Designing a minibinder against a putative pre-16S rRNA nuclease

A tryptophan stands out on this face of the target, a putative pre-16S rRNA nuclease from Pseudomonadota, among small side chains and several arginines. Our binder has 89 residues and meets it with two helices. Every structure and binding outcome here is computed rather than measured.

Target sequence: MSAALQPRRALPGTVLAFDYGRRRIGVAVGQAPGLLLTGRASPLATVPVGPAGPDWAAIQALARQWRPEALVVGLPGGEGRAHPLAAEVRGFARGLRRRLGLPVHLVEETLSSWEAARRLQGRPGAGGRRPWSRAAKARLDREAACLILETWLAEARGEEGR

Starting binder: PPSEEEKEEKKELKQMMKILLKALFKFHRRVNALMAEVLKSMSSDGGDGGEPEKILSILVAIDIALQRFQATIANVIDELEEEIEEAEQ

This is the structural model for those sequences.
């Protein structure tokens, strides 16, 4: 394979990415070298957020199963713009770092949200029954998490993909 | 409204889909491990030009197919969950 498939920075073997929301958290996974060779992450799970906050037990179980070397969290609103969820997302990222003891990277979500909506338009078998059903929203959350991870990959490969 | 038997069948199907999804992710991890071994072989020996690259391209195709299958199964699980919840309302 060409040198273009080697990251400039040490790329973790397994990465989990999170699309935080007040009701649900989309989770995606990427595994080297497949992540590098395909450029695609896999939708993994949707984790609930209840009155007491995220289901940390579920997140810790995913981390135990996958043993990621790094974590990625989508930051809504783009750089320089305030978003109502930004403080909650940063709190979630701190919670991940505290509970899992792993590096947590923040990635801007603006393009990722647009791409997630586009992926739903191409859904298998003409898609779900209604665009705003709980199943459709969970699918969007997982696809958004995939896009977050893929954005992080492009940034980790950095000056090549600018 | 669906019968109790129909609701139980959906719960069983959901559980089978979850088991399948876990198996697909386990297989995907194995495919990635094989890709890593092939890549290591190519860099250390300079390679027998054709065979390792051919094997790698097959593994990449399998990886892409697995990602699509995993996404489909995850969506089916969510649809079944929603149907079960509606039936229980």
């Amino acid at each position: 394979m060409s040198a273009a498939l080697q990251p400039r920075r040490a790329l973790p073997g397994t990465v989990l990415a999170f699309d935080y929301g007040r009701r649900r958290i989309g989770v995606a996974v990427g595994q080297a070298p497949g992540l590098l060779l395909t450029g695609r992450a896999s939708p993994l799970a949707t984790v609930p957020v209840g009155p007491a906050g995220p289901d940390w037990a579920a997140i810790q179980a995913l981390a135990r199963q996958w043993r990621p070397e790094a974590l990625v969290v989508g930051l809504p609103g783009g750089e320089g713009r305030a978003h109502p969820l930004a403080a909650e997302v940063r709190g979630f990222a701190r919670g991940l770092r505290r509970r899992l003891g792993l590096p947590v990277h923040l990635v801007e979500e603006t393009l990722s949200s647009w791409e997630a909506a586009r992926r739903l338009q191409g859904r298998p078998g003409a898609g779900g029954r209604r665009p705003w059903s709980r199943a459709a929203k969970a699918r969007l959350d997982r696809e958004a998490a995939c896009l977050i991870l893929e954005t992080w990959l492009a940034e980790a490969r950095g000056e090549e993909g600018r | 409204p669906p019968s109790e038997e129909e609701k139980e069948e959906k719960k069983e199907l959901k559980q089978m889909m979850k088991i399948l999804l876990k198996a697909l992710f386990k297989f995907h991890r194995r495919v990635n491990a094989l890709m890593a071994e092939v890549l290591k072989s190519m860099s250390s020996d300079g390679g027998d030009g054709g065979e390792p690259e051919k094997i790698l391209s097959i593994l990449v195709a399998i990886d892409i197919a697995l990602q699509r299958f995993q996404a489909t199964i995850a969506n089916v699980i969510d649809e079944l969950e929603e149907e079960i919840e509606e039936a229980e309302q």

The binder's first helix faces target Q31, P33, G34, L44 and that tryptophan, W66. Its second runs past target L37 through P43 toward R134, R139 and R142. Each design edits the current lead, the best binder so far, and is judged against it.

What's the likely effect of D78V with E82Q? Prediction: a large loss in binding. On the second helix, D78 forms a salt bridge with target R142, while E82 hydrogen-bonds to the backbone of target R134 and A135. The edited binder cannot be placed reliably, plausibly because two negative charges disappear beside an arginine-rich patch.

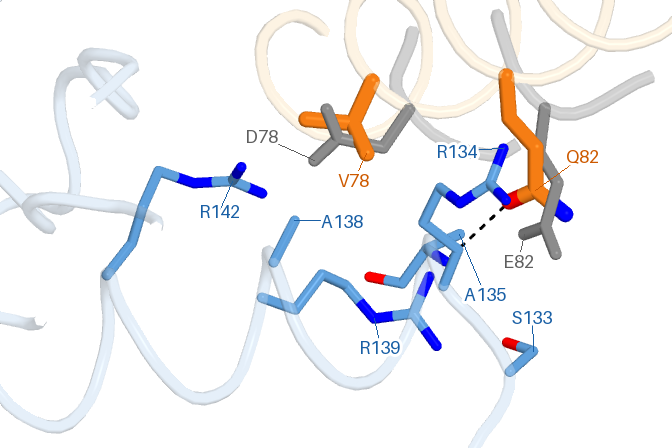
D78V and E82Q near target R134, A135 and R142, with old side chains gray, new ones orange and target residues blue. These views use one predicted model apiece and draw its polar contacts as dashes; the text follows the consensus of the predictions, so the two can differ.

Are N32I and E79K harmful or helpful to the complex? Prediction: very harmful. First-helix N32 hydrogen-bonds to the backbone of target G34, which isoleucine's side chain cannot do. Second-helix E79 only grazes the target, though lysine reverses its charge. No dependable pose emerges, and either edit could be responsible.

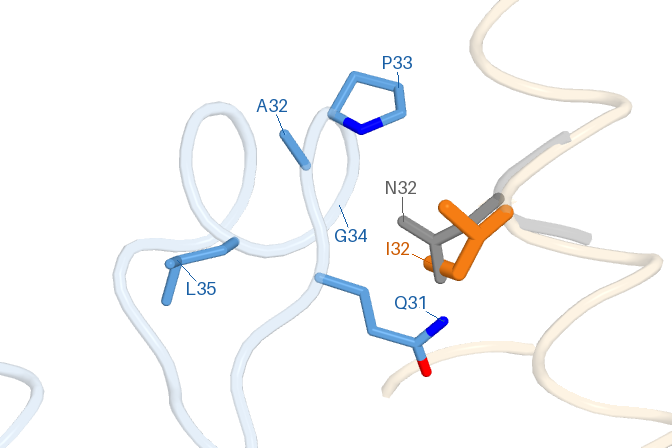
N32I beside target Q31, P33 and G34.

How would you rate F69I with Q70N? Prediction: beneficial, most likely. Position 69, on the second helix, has no lasting target contact before or after, and shortening Q70 removes its hydrogen bond to target S42. The contacts do not explain the gain. Both edits enter the current lead.

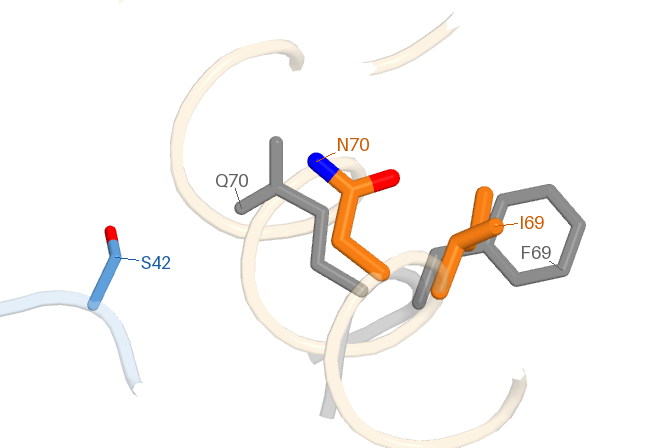
F69I and Q70N, shown with target S42.

Are N32F and A74Q bad news for binding? Prediction: yes, binding suffers badly. Phenylalanine cannot supply N32's hydrogen bond to target G34, and glutamine adds bulk where A74 just brushes target R142. Either might disturb the fit, but the new arrangement is too uncertain to tell.

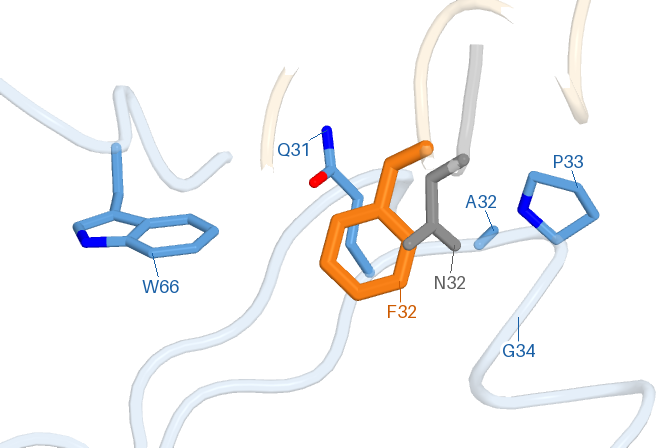
N32F near target Q31, G34 and W66.

What should we expect from L56Y with D63S? Prediction: likely a steep loss in binding. On the second helix, L56 rests against target L37, and D63 skims target G34 and T38. The design finds no convincing placement. Tyrosine may suit the leucine contact poorly, or the lost charge may matter.

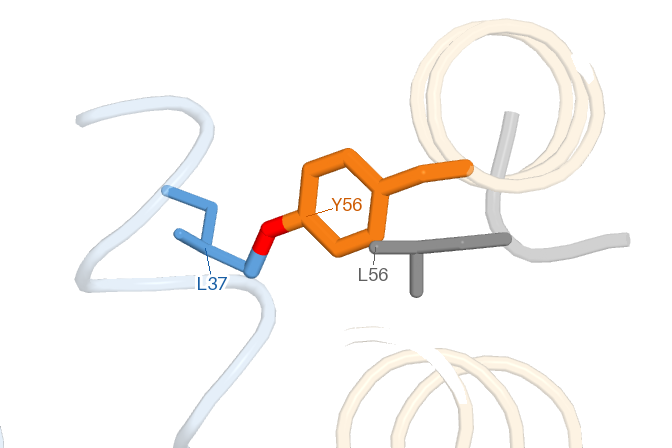
L56Y beside target L37.

Do F25W and Q67K help or harm the complex? Prediction: they harm it greatly. First-helix F25 lies against target L44 and W66; tryptophan keeps both and adds target V29 and S42. Second-helix Q67 only brushes the target, whereas lysine leans on its S42, perhaps bringing positive charge too near its R40. Added contacts need not improve a design.

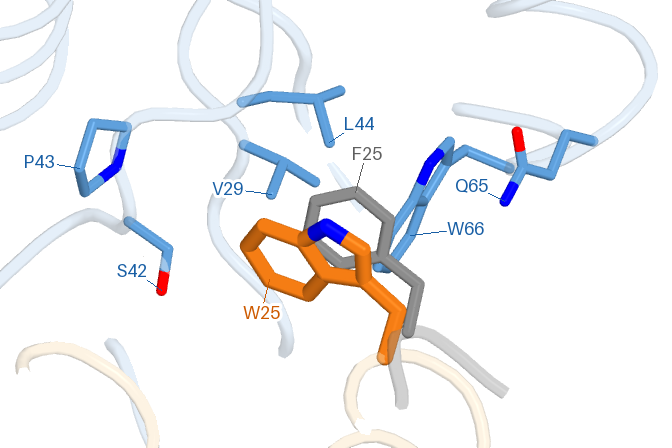
F25W among target V29, S42, L44 and W66.

How does M16L with N32Q rate? Prediction: strongly harmful, most likely. Position 16 makes no steady contact either way. Q32 preserves the contact with target Q31 and the hydrogen bond to target G34, and binder M35 gains target L37. These contacts leave the loss unexplained, though glutamine's extra length may strain the fit.

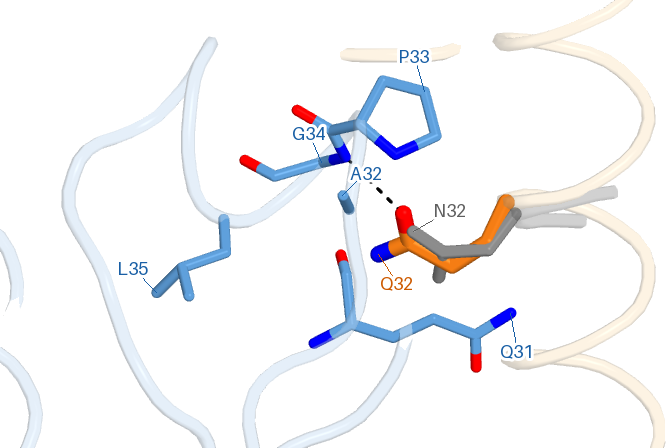
N32Q beside target Q31, P33 and G34.

Is N75K with D78S bad news? Prediction: yes, binding falls sharply. N75 and D78 both engage target R142, through a hydrogen bond and a salt bridge respectively. The edited binder has no trustworthy pose. Adding a positive charge while removing a negative one probably clashes with these arginines.

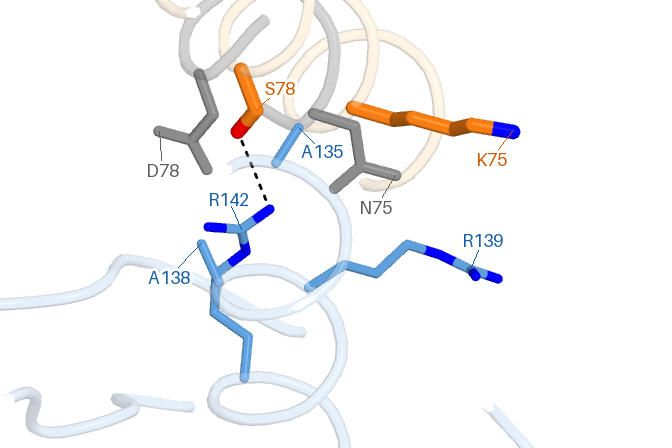
N75K and D78S near target A135, R139 and R142.

What's the likely effect of A36N with Q67I? Prediction: likely a gain in binding. Position 36 touches target P33 before and after, and binder N32 now joins it. Where Q67 made only glancing contact, isoleucine settles against target R40 and S42, suggesting that a compact nonpolar side chain fits there. Both edits are carried forward.

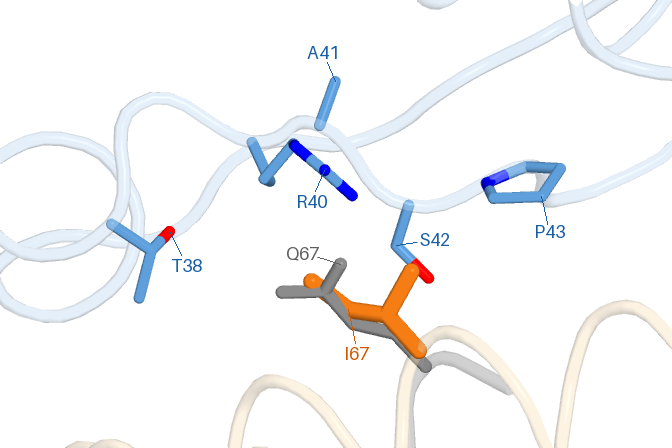
Q67I beside target R40, A41 and S42.

Are N32S and I67F helpful or harmful? Prediction: very harmful. N32 nestles against target Q31 and P33 and bonds to G34, while I67 meets target R40 and S42. Serine may be too short and phenylalanine too bulky, but the new complex is too uncertain to show either.

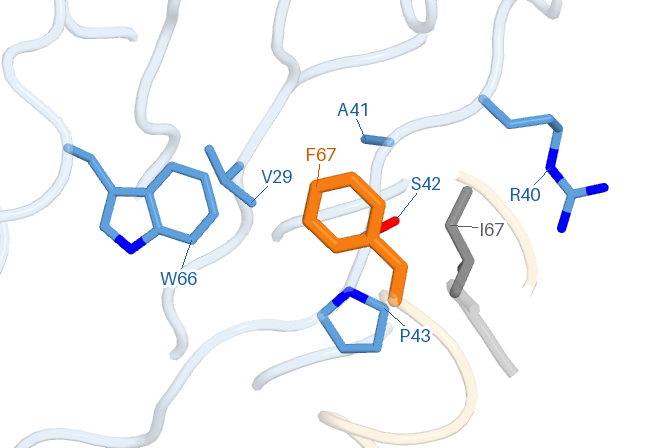
I67F near target R40, S42 and P43.

How would you rate R29H with N32S? Prediction: severely harmful, most likely. Position 29 trades its contact with target W66 for a hydrogen bond to target Q31, and S32 loses the bond to target G34. Elsewhere, binder L56 gains target L37, while binder E82 stops resting against target R134. The new contacts apparently cannot replace the old.

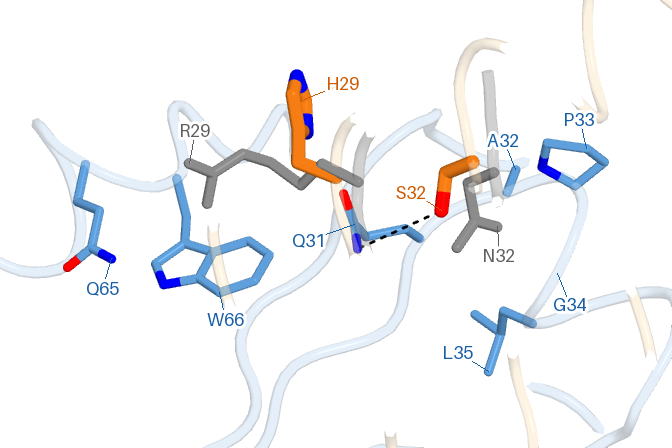
R29H and N32S near target Q31, G34 and W66.

Do I64L and I67F spell trouble for binding? Prediction: yes, binding suffers heavily. Position 64 keeps its contact with target T38. Phenylalanine retains target R40 and S42 and adds A41 and P43. No contact loss accounts for this, although both designs containing F67 fare badly, hinting that a ring fits poorly.

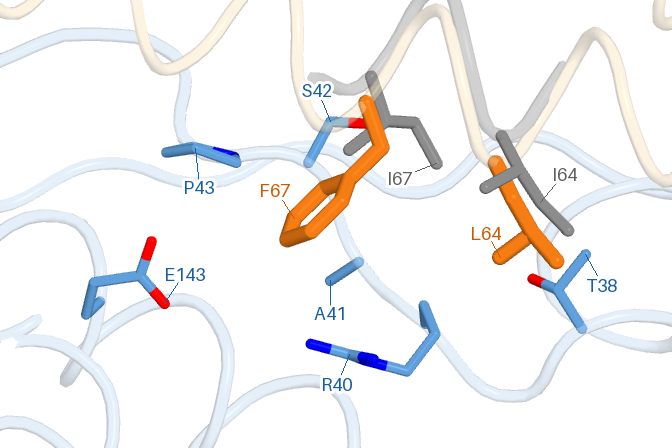
I64L and I67F near target T38, R40, S42 and P43.

What follows from I67H with E82Y? Prediction: likely a large loss in binding. Histidine hydrogen-bonds to target S42 but gives up R40. Tyrosine meets target S133, abandoning E82's contact with target R134 and its bond to the A135 backbone. Losing either the nonpolar contact or the acid could explain the drop.

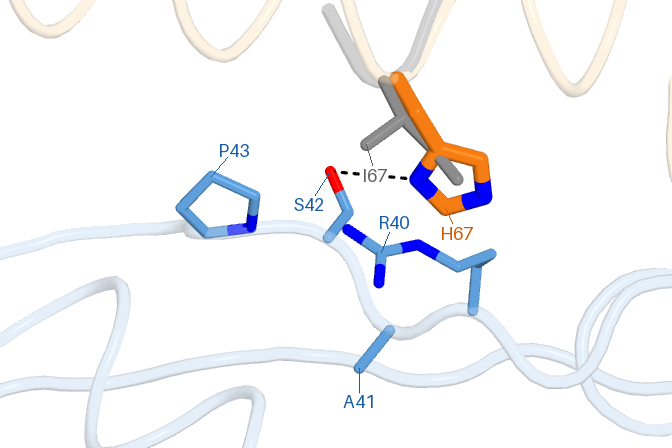
I67H beside target R40, A41 and S42.

Is H28S with N36A harmful or helpful? Prediction: neither; roughly neutral. Serine hydrogen-bonds to target Q31, which H28 hardly reached, and alanine touches target P33 as asparagine did. This hints that Q67I drove the earlier gain, though H28S could mask a cost. The current lead keeps H28 and N36.

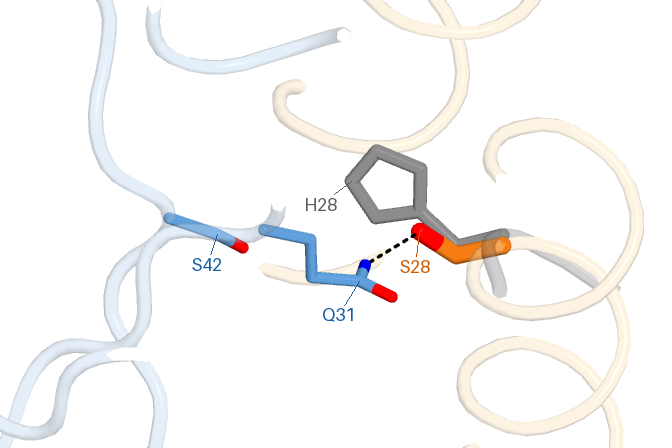
H28S near target Q31 and S42.

How should we rate L56F with E85W? Prediction: very harmful, most likely. Phenylalanine firms up a faint contact with target L37, while tryptophan lies against target R134 in place of E85's salt bridge. Binder M35 and V60 also lose target G34 and L37 respectively. The added bulk seems a poor exchange.

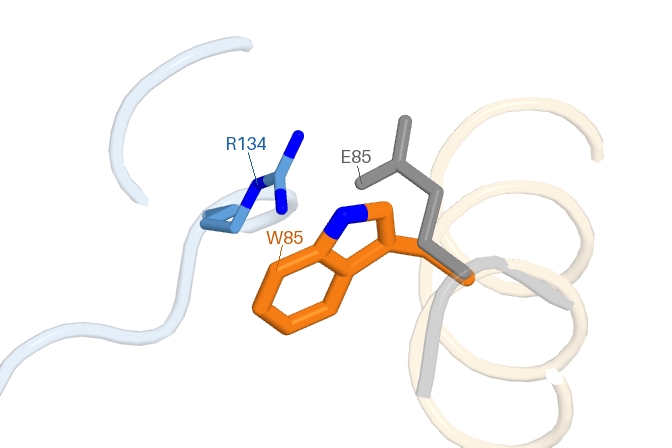
E85W beside target R134.

The best design overall carries A36N, Q67I, F69I and Q70N. It is predicted to bind far better than the start, with a confidently modelled interface.

Final binder: PPSEEEKEEKKELKQMMKILLKALFKFHRRVNALMNEVLKSMSSDGGDGGEPEKILSILVAIDIALIRINATIANVIDELEEEIEEAEQ

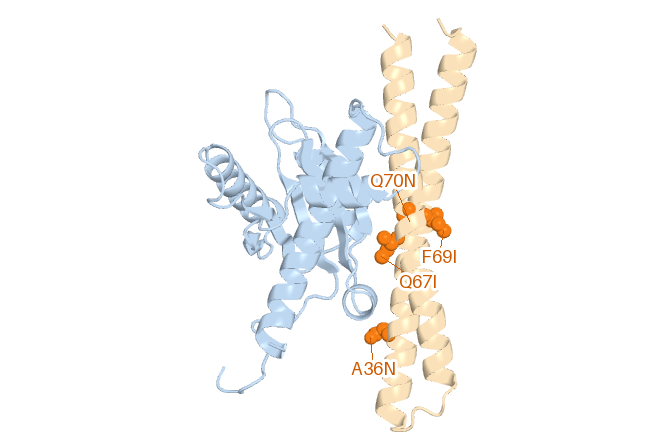
The whole final complex, with the target pale blue, the binder pale orange and side chains that differ from the start as orange spheres.

So what does this target want? Because edits come in pairs, each preference is an inference. On the binder's first helix, the predictions favor F25 and R29 against target W66, with M35, L39 and a small residue at 36 around target P33. They also favor asparagine at 32, bonded to the target's G34 backbone; every design replacing it fares far worse.

On the second helix, they favor aliphatic V60, I64, I67 and A71 along target L37 through P43. Beyond these, polar N75 and acidic D78 engage target R142, while acidic E82 and E85 meet target R134. The predictions argue against removing those acids, placing lysine near the target's arginines, enlarging F25, or introducing rings at binder positions 56 and 67.